Researcher: The target is a TIGR01244 family phosphatase from Alphaproteobacteria.

Target sequence: MTINHVTPTYSVSGQITEADLVAIAAQGFTSVINNRPDAEIEPDLHAQFMQAEATRLGLAFTYNPISSQGMTMDNLTAQATAIAAAKGPVFAYCRSGMRSTICWAYMNAGTLPVDDILQAAAGAGYNLENMRPQFEAMAAQNG

Starting minibinder sequence: MSEEELKEYSEKNAKRFNEASAEFMEKYAGKDPKAFLEASGELIMLMEKFHEEMIELKKLLEKQ

The predicted pose of the binder on its target:
Amino acid sequence: MTINHVTPTYSVSGQITEADLVAIAAQGFTSVINNRPDAEIEPDLHAQFMQAEATRLGLAFTYNPISSQGMTMDNLTAQATAIAAAKGPVFAYCRSGMRSTICWAYMNAGTLPVDDILQAAAGAGYNLENMRPQFEAMAAQNG
Amino acid sequence: MSEEELKEYSEKNAKRFNEASAEFMEKYAGKDPKAFLEASGELIMLMEKFHEEMIELKKLLEKQ
């Protein structure tokens, strides 16, 4: 498992297992967000089972699936709510970490400068430059 | 696969991604950002696939 730090308090990864949750808890994360729809993955990795293991480990767990049909305003709201409620660092995952990173970028458009958003994503290994106009448009709408 | 062949593949992969991405962005230029967000599923999946491909290509080049 590779943990990609977008900020000191928000990190992303591709698909994880129940065993990976043990390592996530040991590293001081307090909250897990699952951005991968159950429809994309085998039943033993479904949100129900990941949530049970996260709960056993004392991790808050949020299921916020971002499907191939698109990211919704509800996705942005749910991500922001989970991050705001977190008592420490947040770990979010999907298939590759890309959706978890894009969701974070959108929820911060208007609060953080777009250049800072893109730099943070790039530092974690995610190139979002092609979406700069859309983050700028969202920031202007929220501003 | 040679280092040269991997680099050529990487350049072709990036060009294909940039062309598809630009076409999508042009389609939604000047549109409501919420409408773009809800329509962006194909672009987001393309970005995810390209990201995974570039990570794999980088690993292969580092082994050369």

Modeller: All structures here are computed, and each swap's effect is inferred from a predicted interface rather than measured.

Researcher: The first mutant makes F17W in the binder's first helix and E38D in its second. F17 only grazes the target's N130, and E38 brushes the target's Q69, G70 and M71 loop. How does it fare?

Modeller: It underperforms the starting design in silico by a wide margin. W17 rests against N130, D38 stays marginal, and binder M45 loses target R99. These modest shifts don't explain the drop or single out either swap. The starting design remains the template, the best so far.

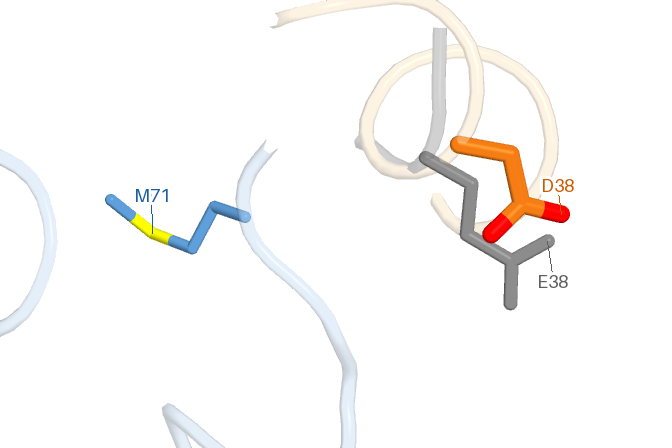
E38D beside target M71, with the old side chain gray, the new one orange and target residues blue. Here and below, any dashes link polar atoms that lie close in one sampled model; some don't hold up in repeat predictions, and the text doesn't count them.

Researcher: What about S21A with G41M? S21, in the first helix, hydrogen-bonds to target N130. G41, in the second, skims target S68, Q69 and G70.

Modeller: This mutant badly underperforms in silico. A21 touches N130 but has no hydroxyl to bond with. M41 reaches target S67, S68, G70 and R99, while binder E48 loses its bond to the target's S96 backbone. The missing hydroxyl or crowding from methionine could be responsible.

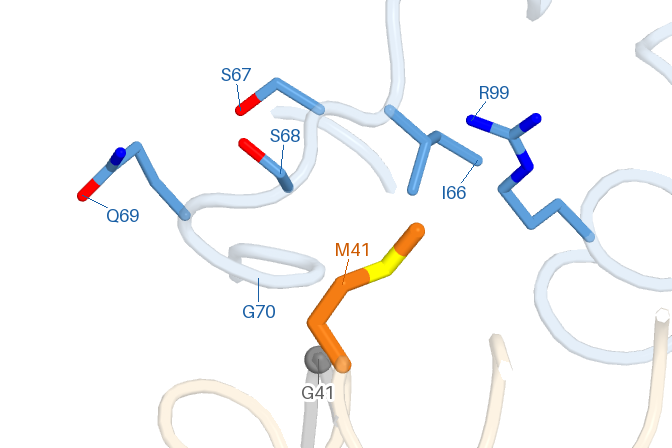
G41M with target S67, S68, G70 and R99.

Researcher: And E48W? In the second helix, E48 touches target R95, S96 and M98, hydrogen-bonds to the side chain and backbone of S96, and forms a salt bridge with R99.

Modeller: In silico it underperforms severely, and the binder cannot be placed reliably. Tryptophan is bulky and uncharged, so it probably cannot replace a carboxylate that both accepts hydrogen bonds and pairs with arginine.

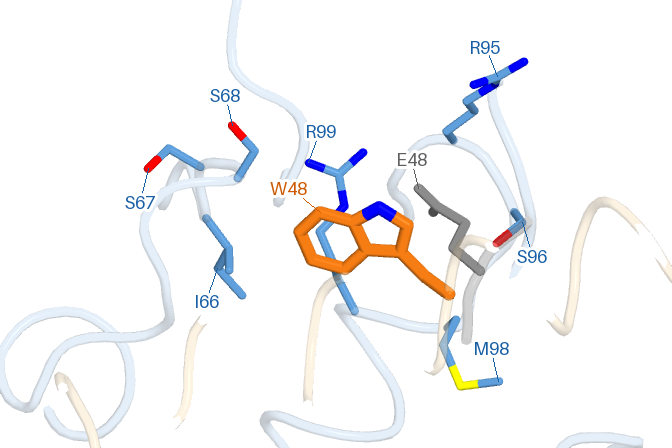
E48W with target R95, S96, M98 and R99.

Researcher: Next come L37A and L43S, both in the second helix. L37 nestles among target M71, T72, M73, L76 and Y106, while L43 just brushes N130.

Modeller: The pair underperforms heavily in silico, leaving the binding arrangement uncertain. Both swaps remove hydrophobic bulk, plausibly weakening the helix's fit, but their effects can't be separated here.

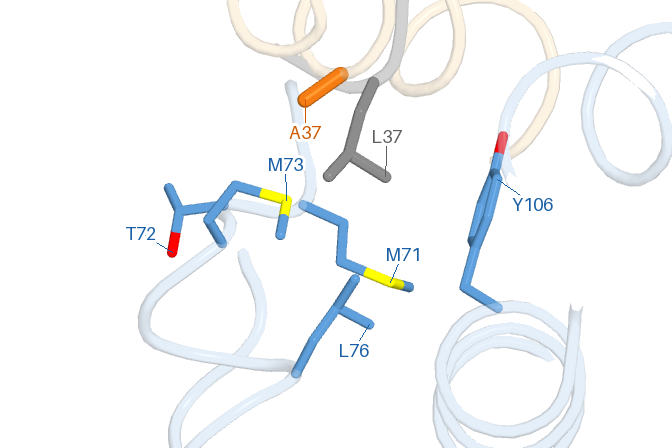
L37A with target M71, T72, M73, L76 and Y106.

Researcher: Suppose L37W goes into that same pocket, together with Y28T. Y28, in the first helix, lightly touches target Q134.

Modeller: That mutant underperforms greatly in silico. W37 keeps most of leucine's partners, trading T72 for M138. T28 has no consistent target contact, and binder S21 and M25 lose their hold on target N130, P133 and Q134. Either swap may have displaced the first helix.

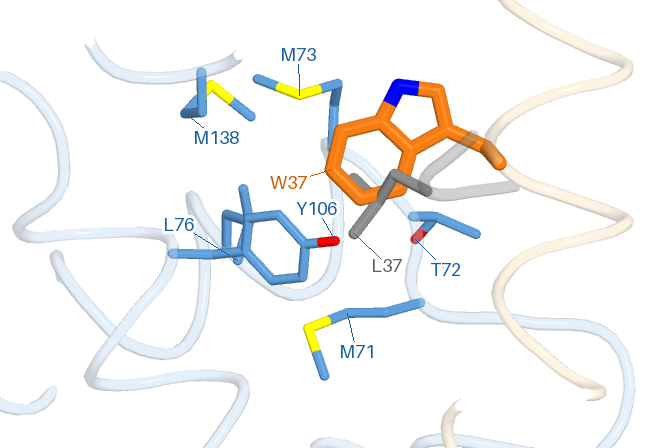
L37W with target M71, M73, L76, Y106 and M138.

Researcher: How about L37A with L43F, again replacing the pocket leucine and the one near target N130?

Modeller: It underperforms the template in silico, though less drastically than L37A with L43S. A37 retains Y106 and makes a backbone hydrogen bond with M71, but loses the rest of the pocket. F43 grazes target M131. Since those two mutants differ only at 43, a large hydrophobic residue seems to suit it better than serine.

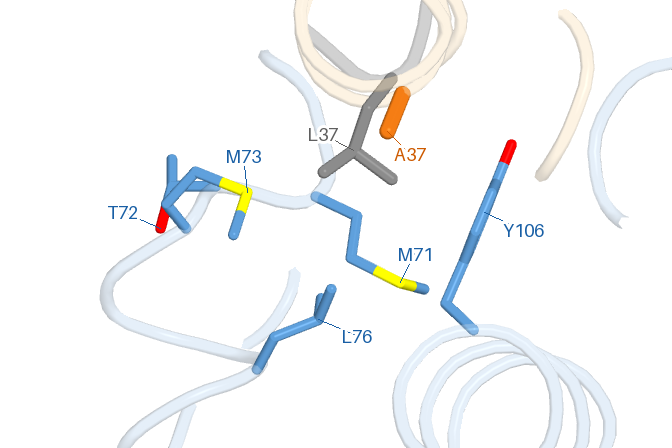
L37A with target M71, T72, M73, L76 and Y106.

Researcher: Then L37V with E38M, changing the pocket leucine and the glutamate beside the target's Q69 to M71 loop?

Modeller: In silico, this underperforms by a long way. V37 loses Y106 and gains M138, and the M38 backbone bonds to that of target M71. Elsewhere, binder P33 loses A137 and M45 loses R99. Valine may be too short for the pocket, though the second swap clouds that reading.

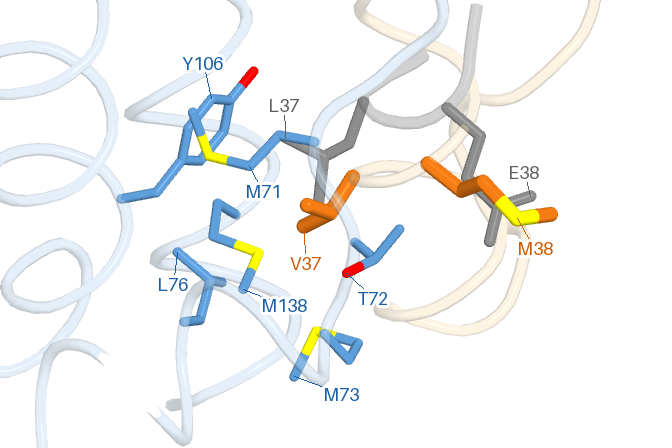
L37V and E38M with target M71, T72, M73, L76, Y106 and M138.

Researcher: What does E48P do to the glutamate that bonds with target S96 and R99?

Modeller: It underperforms sharply in silico, with no trustworthy placement of the binder. Proline removes the carboxylate and tends to disrupt a helix. Alongside E48W, this suggests that the glutamate's polar network matters.

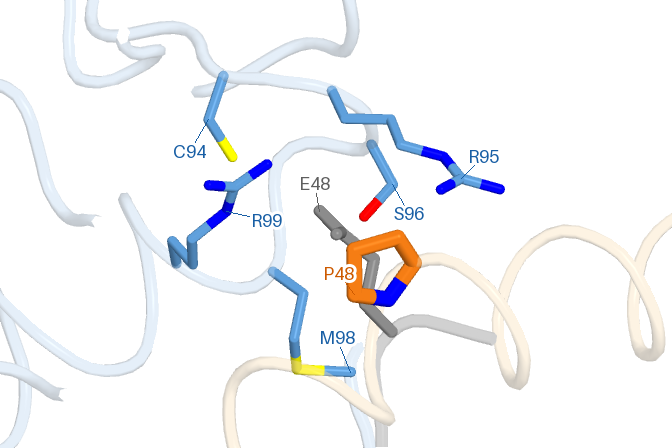
E48P laid onto the template's pose, with target R95, S96, M98 and R99.

Researcher: Consider P33D with L43D. P33, early in the second helix, lies against target A137, M138 and Q141, and L43 sits at the edge of N130.

Modeller: The mutant underperforms dramatically in silico, and its position on the target is unresolved. Both swaps put charge in place of nonpolar side chains. Shedding water from those carboxylates may be costly, but either could be the culprit.

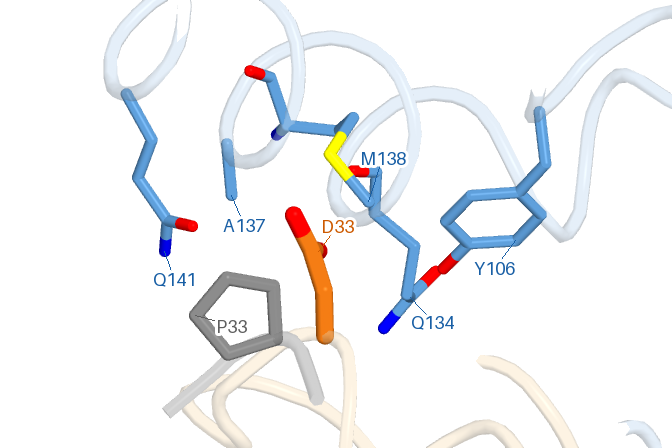
P33D with target Q134, A137, M138 and Q141.

Researcher: And P33A alone, against the same target A137, M138 and Q141?

Modeller: It underperforms in silico. A33 keeps those partners, so the contacts don't explain the decline. Proline's rigidity may help shape the start of the helix.

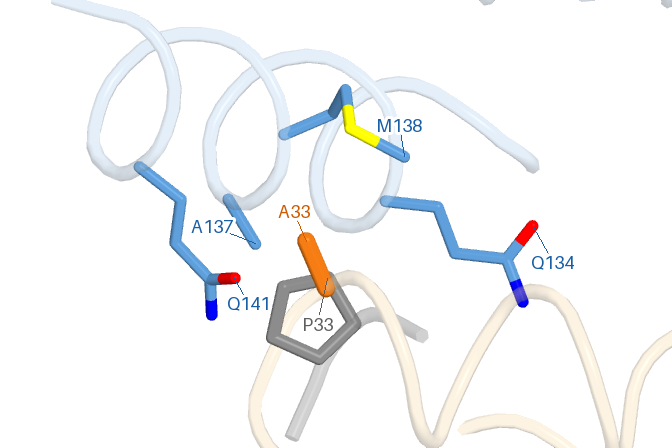
P33A with target A137, M138 and Q141.

Researcher: What of L43R alone, where leucine only skims target N130?

Modeller: It underperforms the template steeply in silico. R43 hardly reaches target Q134, while binder S21 loses its N130 bond, M25 loses Q134 and I44 loses R99. A long, charged residue here probably unsettles how both helices sit, so a position with little direct contact can still matter.

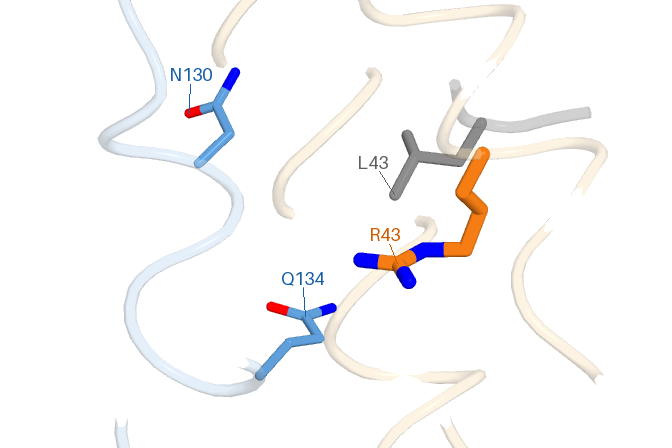
L43R with target N130 and Q134.

Researcher: Now H51M. H51, toward the far end of the second helix, leans on target M98 and Y126.

Modeller: It performs about level with the template in silico and isn't kept. M51 preserves both contacts and adds S96, although binder M45 loses R99. Covering this patch seems not to require histidine's ring.

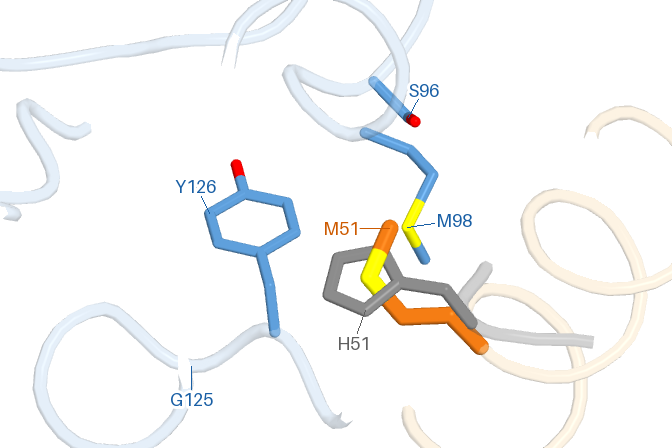
H51M with target S96, M98 and Y126.

Researcher: What happens with S40K? S40, in the second helix, makes slight contact with target M71.

Modeller: In silico it underperforms by a large margin, and no dependable complex emerges. Serine sits near target M71 and Y106, where there is probably little room for a long, charged lysine.

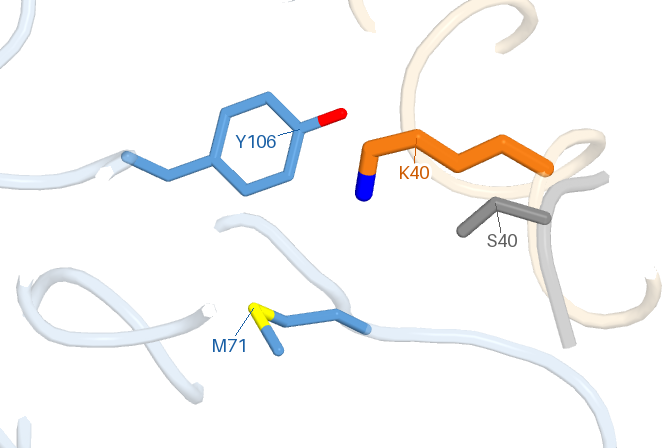
S40K with target M71 and Y106.

Researcher: Take I44V with E52I, both in the second helix. I44 contacts target M71, R99 and I102. E52 touches R95 and S96 and forms a salt bridge with R95.

Modeller: This mutant outperforms in silico and becomes the template. V44 keeps M71 and I102 but loses R99, and I52 lies against R95 and S96 without the salt bridge. Binder F17 now meets target N130 and M131, S21 switches its bond to Q134, and P33 loses A137 and M138. The binder may settle into a better seat, though neither swap can be credited alone.

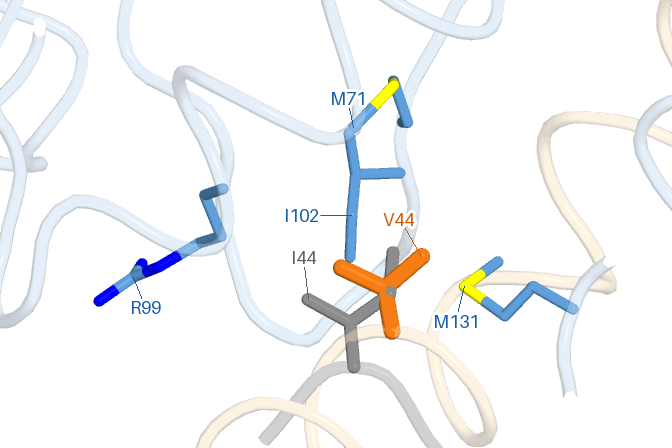
I44V with target M71, R99, I102 and M131.

Researcher: On that template, what about F17A with L37I? F17 rests on target N130 and M131, and L37 fills its pocket, now including target M138.

Modeller: The pair strongly underperforms in silico. A17 loses M131. I37 retains all of leucine's partners, but binder V44 loses M71 and F36 loses M138. Removing the ring or moving leucine's branch closer to the backbone could each disturb the fit.

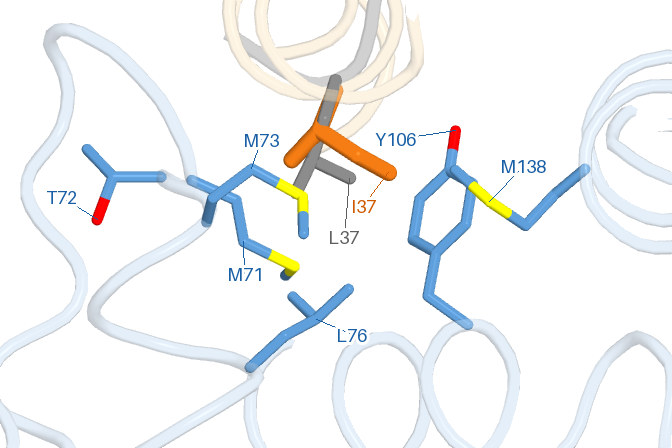
L37I with target M71, M73, L76, Y106 and M138.

Researcher: And M47Y? M47, in the second helix, sits among target M98, I102, L128 and M131.

Modeller: It underperforms in silico, and by a lot. Y47 gains a hydrogen bond to the M131 backbone but loses I102. Binder F17 parts from N130 and M131, and S21 from Q134. Flexible methionine likely fits this hydrophobic hollow better than a rigid ring.

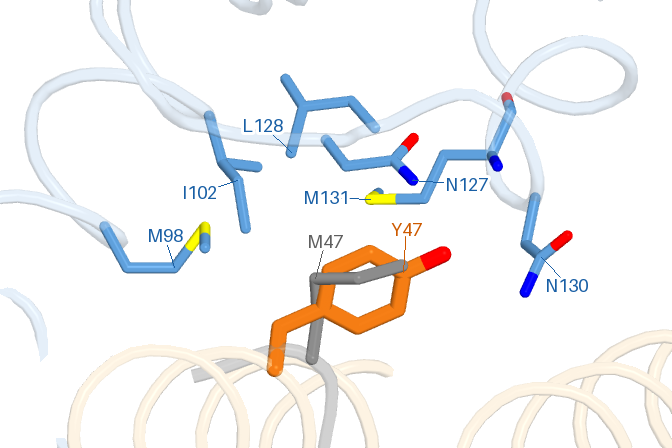
M47Y with target M98, I102, L128 and M131.

Researcher: What about V44Y, where valine touches target M71 and I102?

Modeller: The mutant underperforms the template in silico. Y44 keeps both, adds target I66, S67, G70 and R99, and hydrogen-bonds to the backbones of S67, G70 and M71. However, binder F17 loses M131, and S21 and F24 lose Q134. The larger residue may gain local contacts by shifting the first helix out of place.

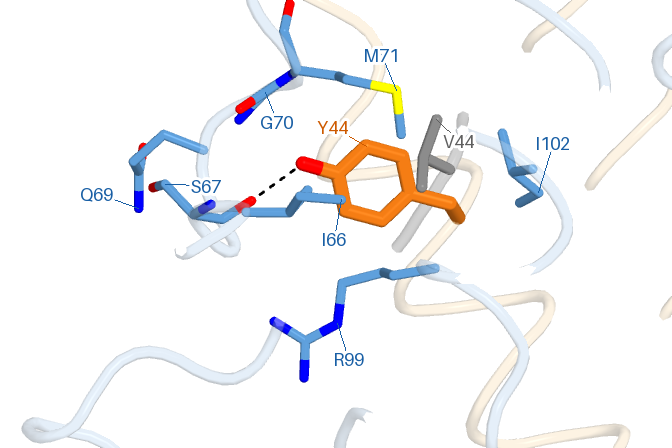
V44Y with target S67, G70, M71, R99 and I102.

Researcher: How does E38W fare? In this template, E38 lies against target T72.

Modeller: It roughly matches the template in silico and isn't carried forward. W38 covers target Q69, G70 and T72, and its backbone hydrogen-bonds to that of M71. The loop accommodates the ring, but the added contacts bring no clear gain.

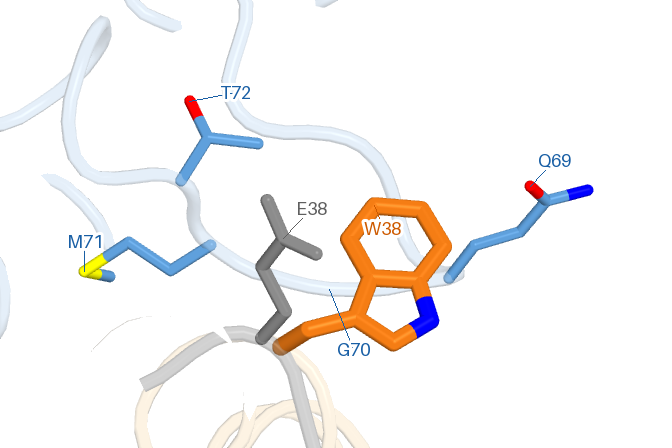
E38W with target Q69, G70, M71 and T72.

Researcher: And E38F, replacing that same glutamate beside target T72?

Modeller: It outperforms in silico and becomes the template. F38 covers Q69, G70 and T72 and makes the backbone bond to M71, just as tryptophan does, so the contacts don't explain the difference. The smaller ring may lie more comfortably along the loop.

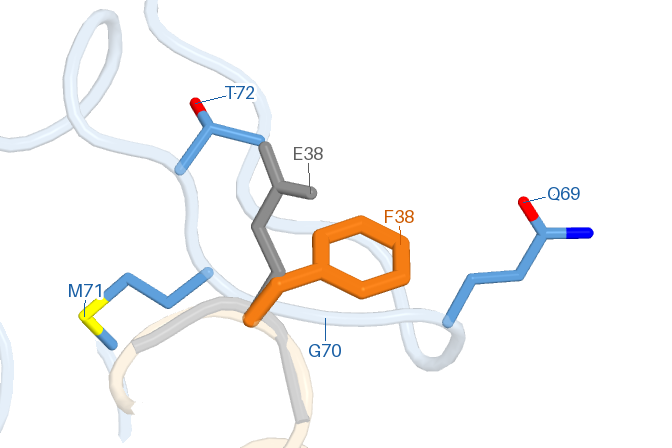
E38F with target Q69, G70, M71 and T72.

Researcher: Which design is best overall?

Modeller: The one carrying E38F, I44V and E52I. It far outperforms the starting design in silico, with a confidently predicted interface.

Final sequence: MSEEELKEYSEKNAKRFNEASAEFMEKYAGKDPKAFLFASGELVMLMEKFHIEMIELKKLLEKQ

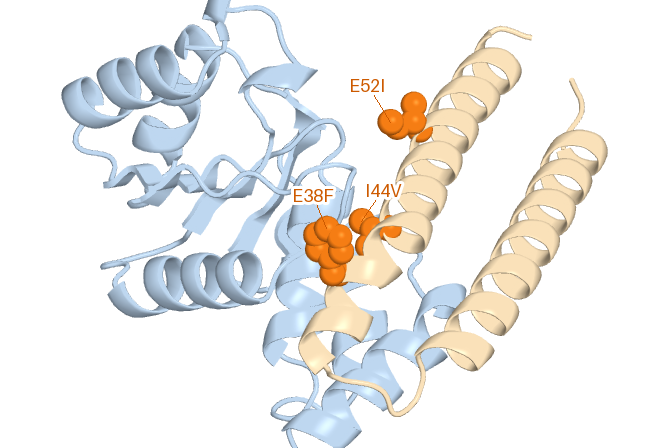
The final complex, with the target pale blue, the binder pale orange and side chains that differ from the start as orange spheres.

Researcher: So what does this target want from a binder?

Modeller: The predictions favor a second helix with well-fitted hydrophobic residues and an acidic anchor. Binder E48 pairs with target R99 and bonds to S96, and flexible M47 sits against target M98, I102 and M131. Binder L37 fills the pocket around target M71, M73, L76 and Y106. Every mutant replacing it underperforms in silico, though each carries another swap.

They also favor proline at binder position 33, phenylalanine at 38 along the target loop, small serine at 40 and hydrophobic leucine at 43. Compact valine at 44 and isoleucine at 52 are supported as a pair, while 51 accepts histidine or methionine. In the first helix, F17, S21, F24 and M25 engage the target from N130 to Q134.

The predictions argue against long positive side chains at 40 or 43, tyrosine at 44 or 47, and losing the carboxylate at 48. Extra contacts or hydrogen bonds alone don't ensure stronger predicted binding, especially when they come at the cost of contacts elsewhere.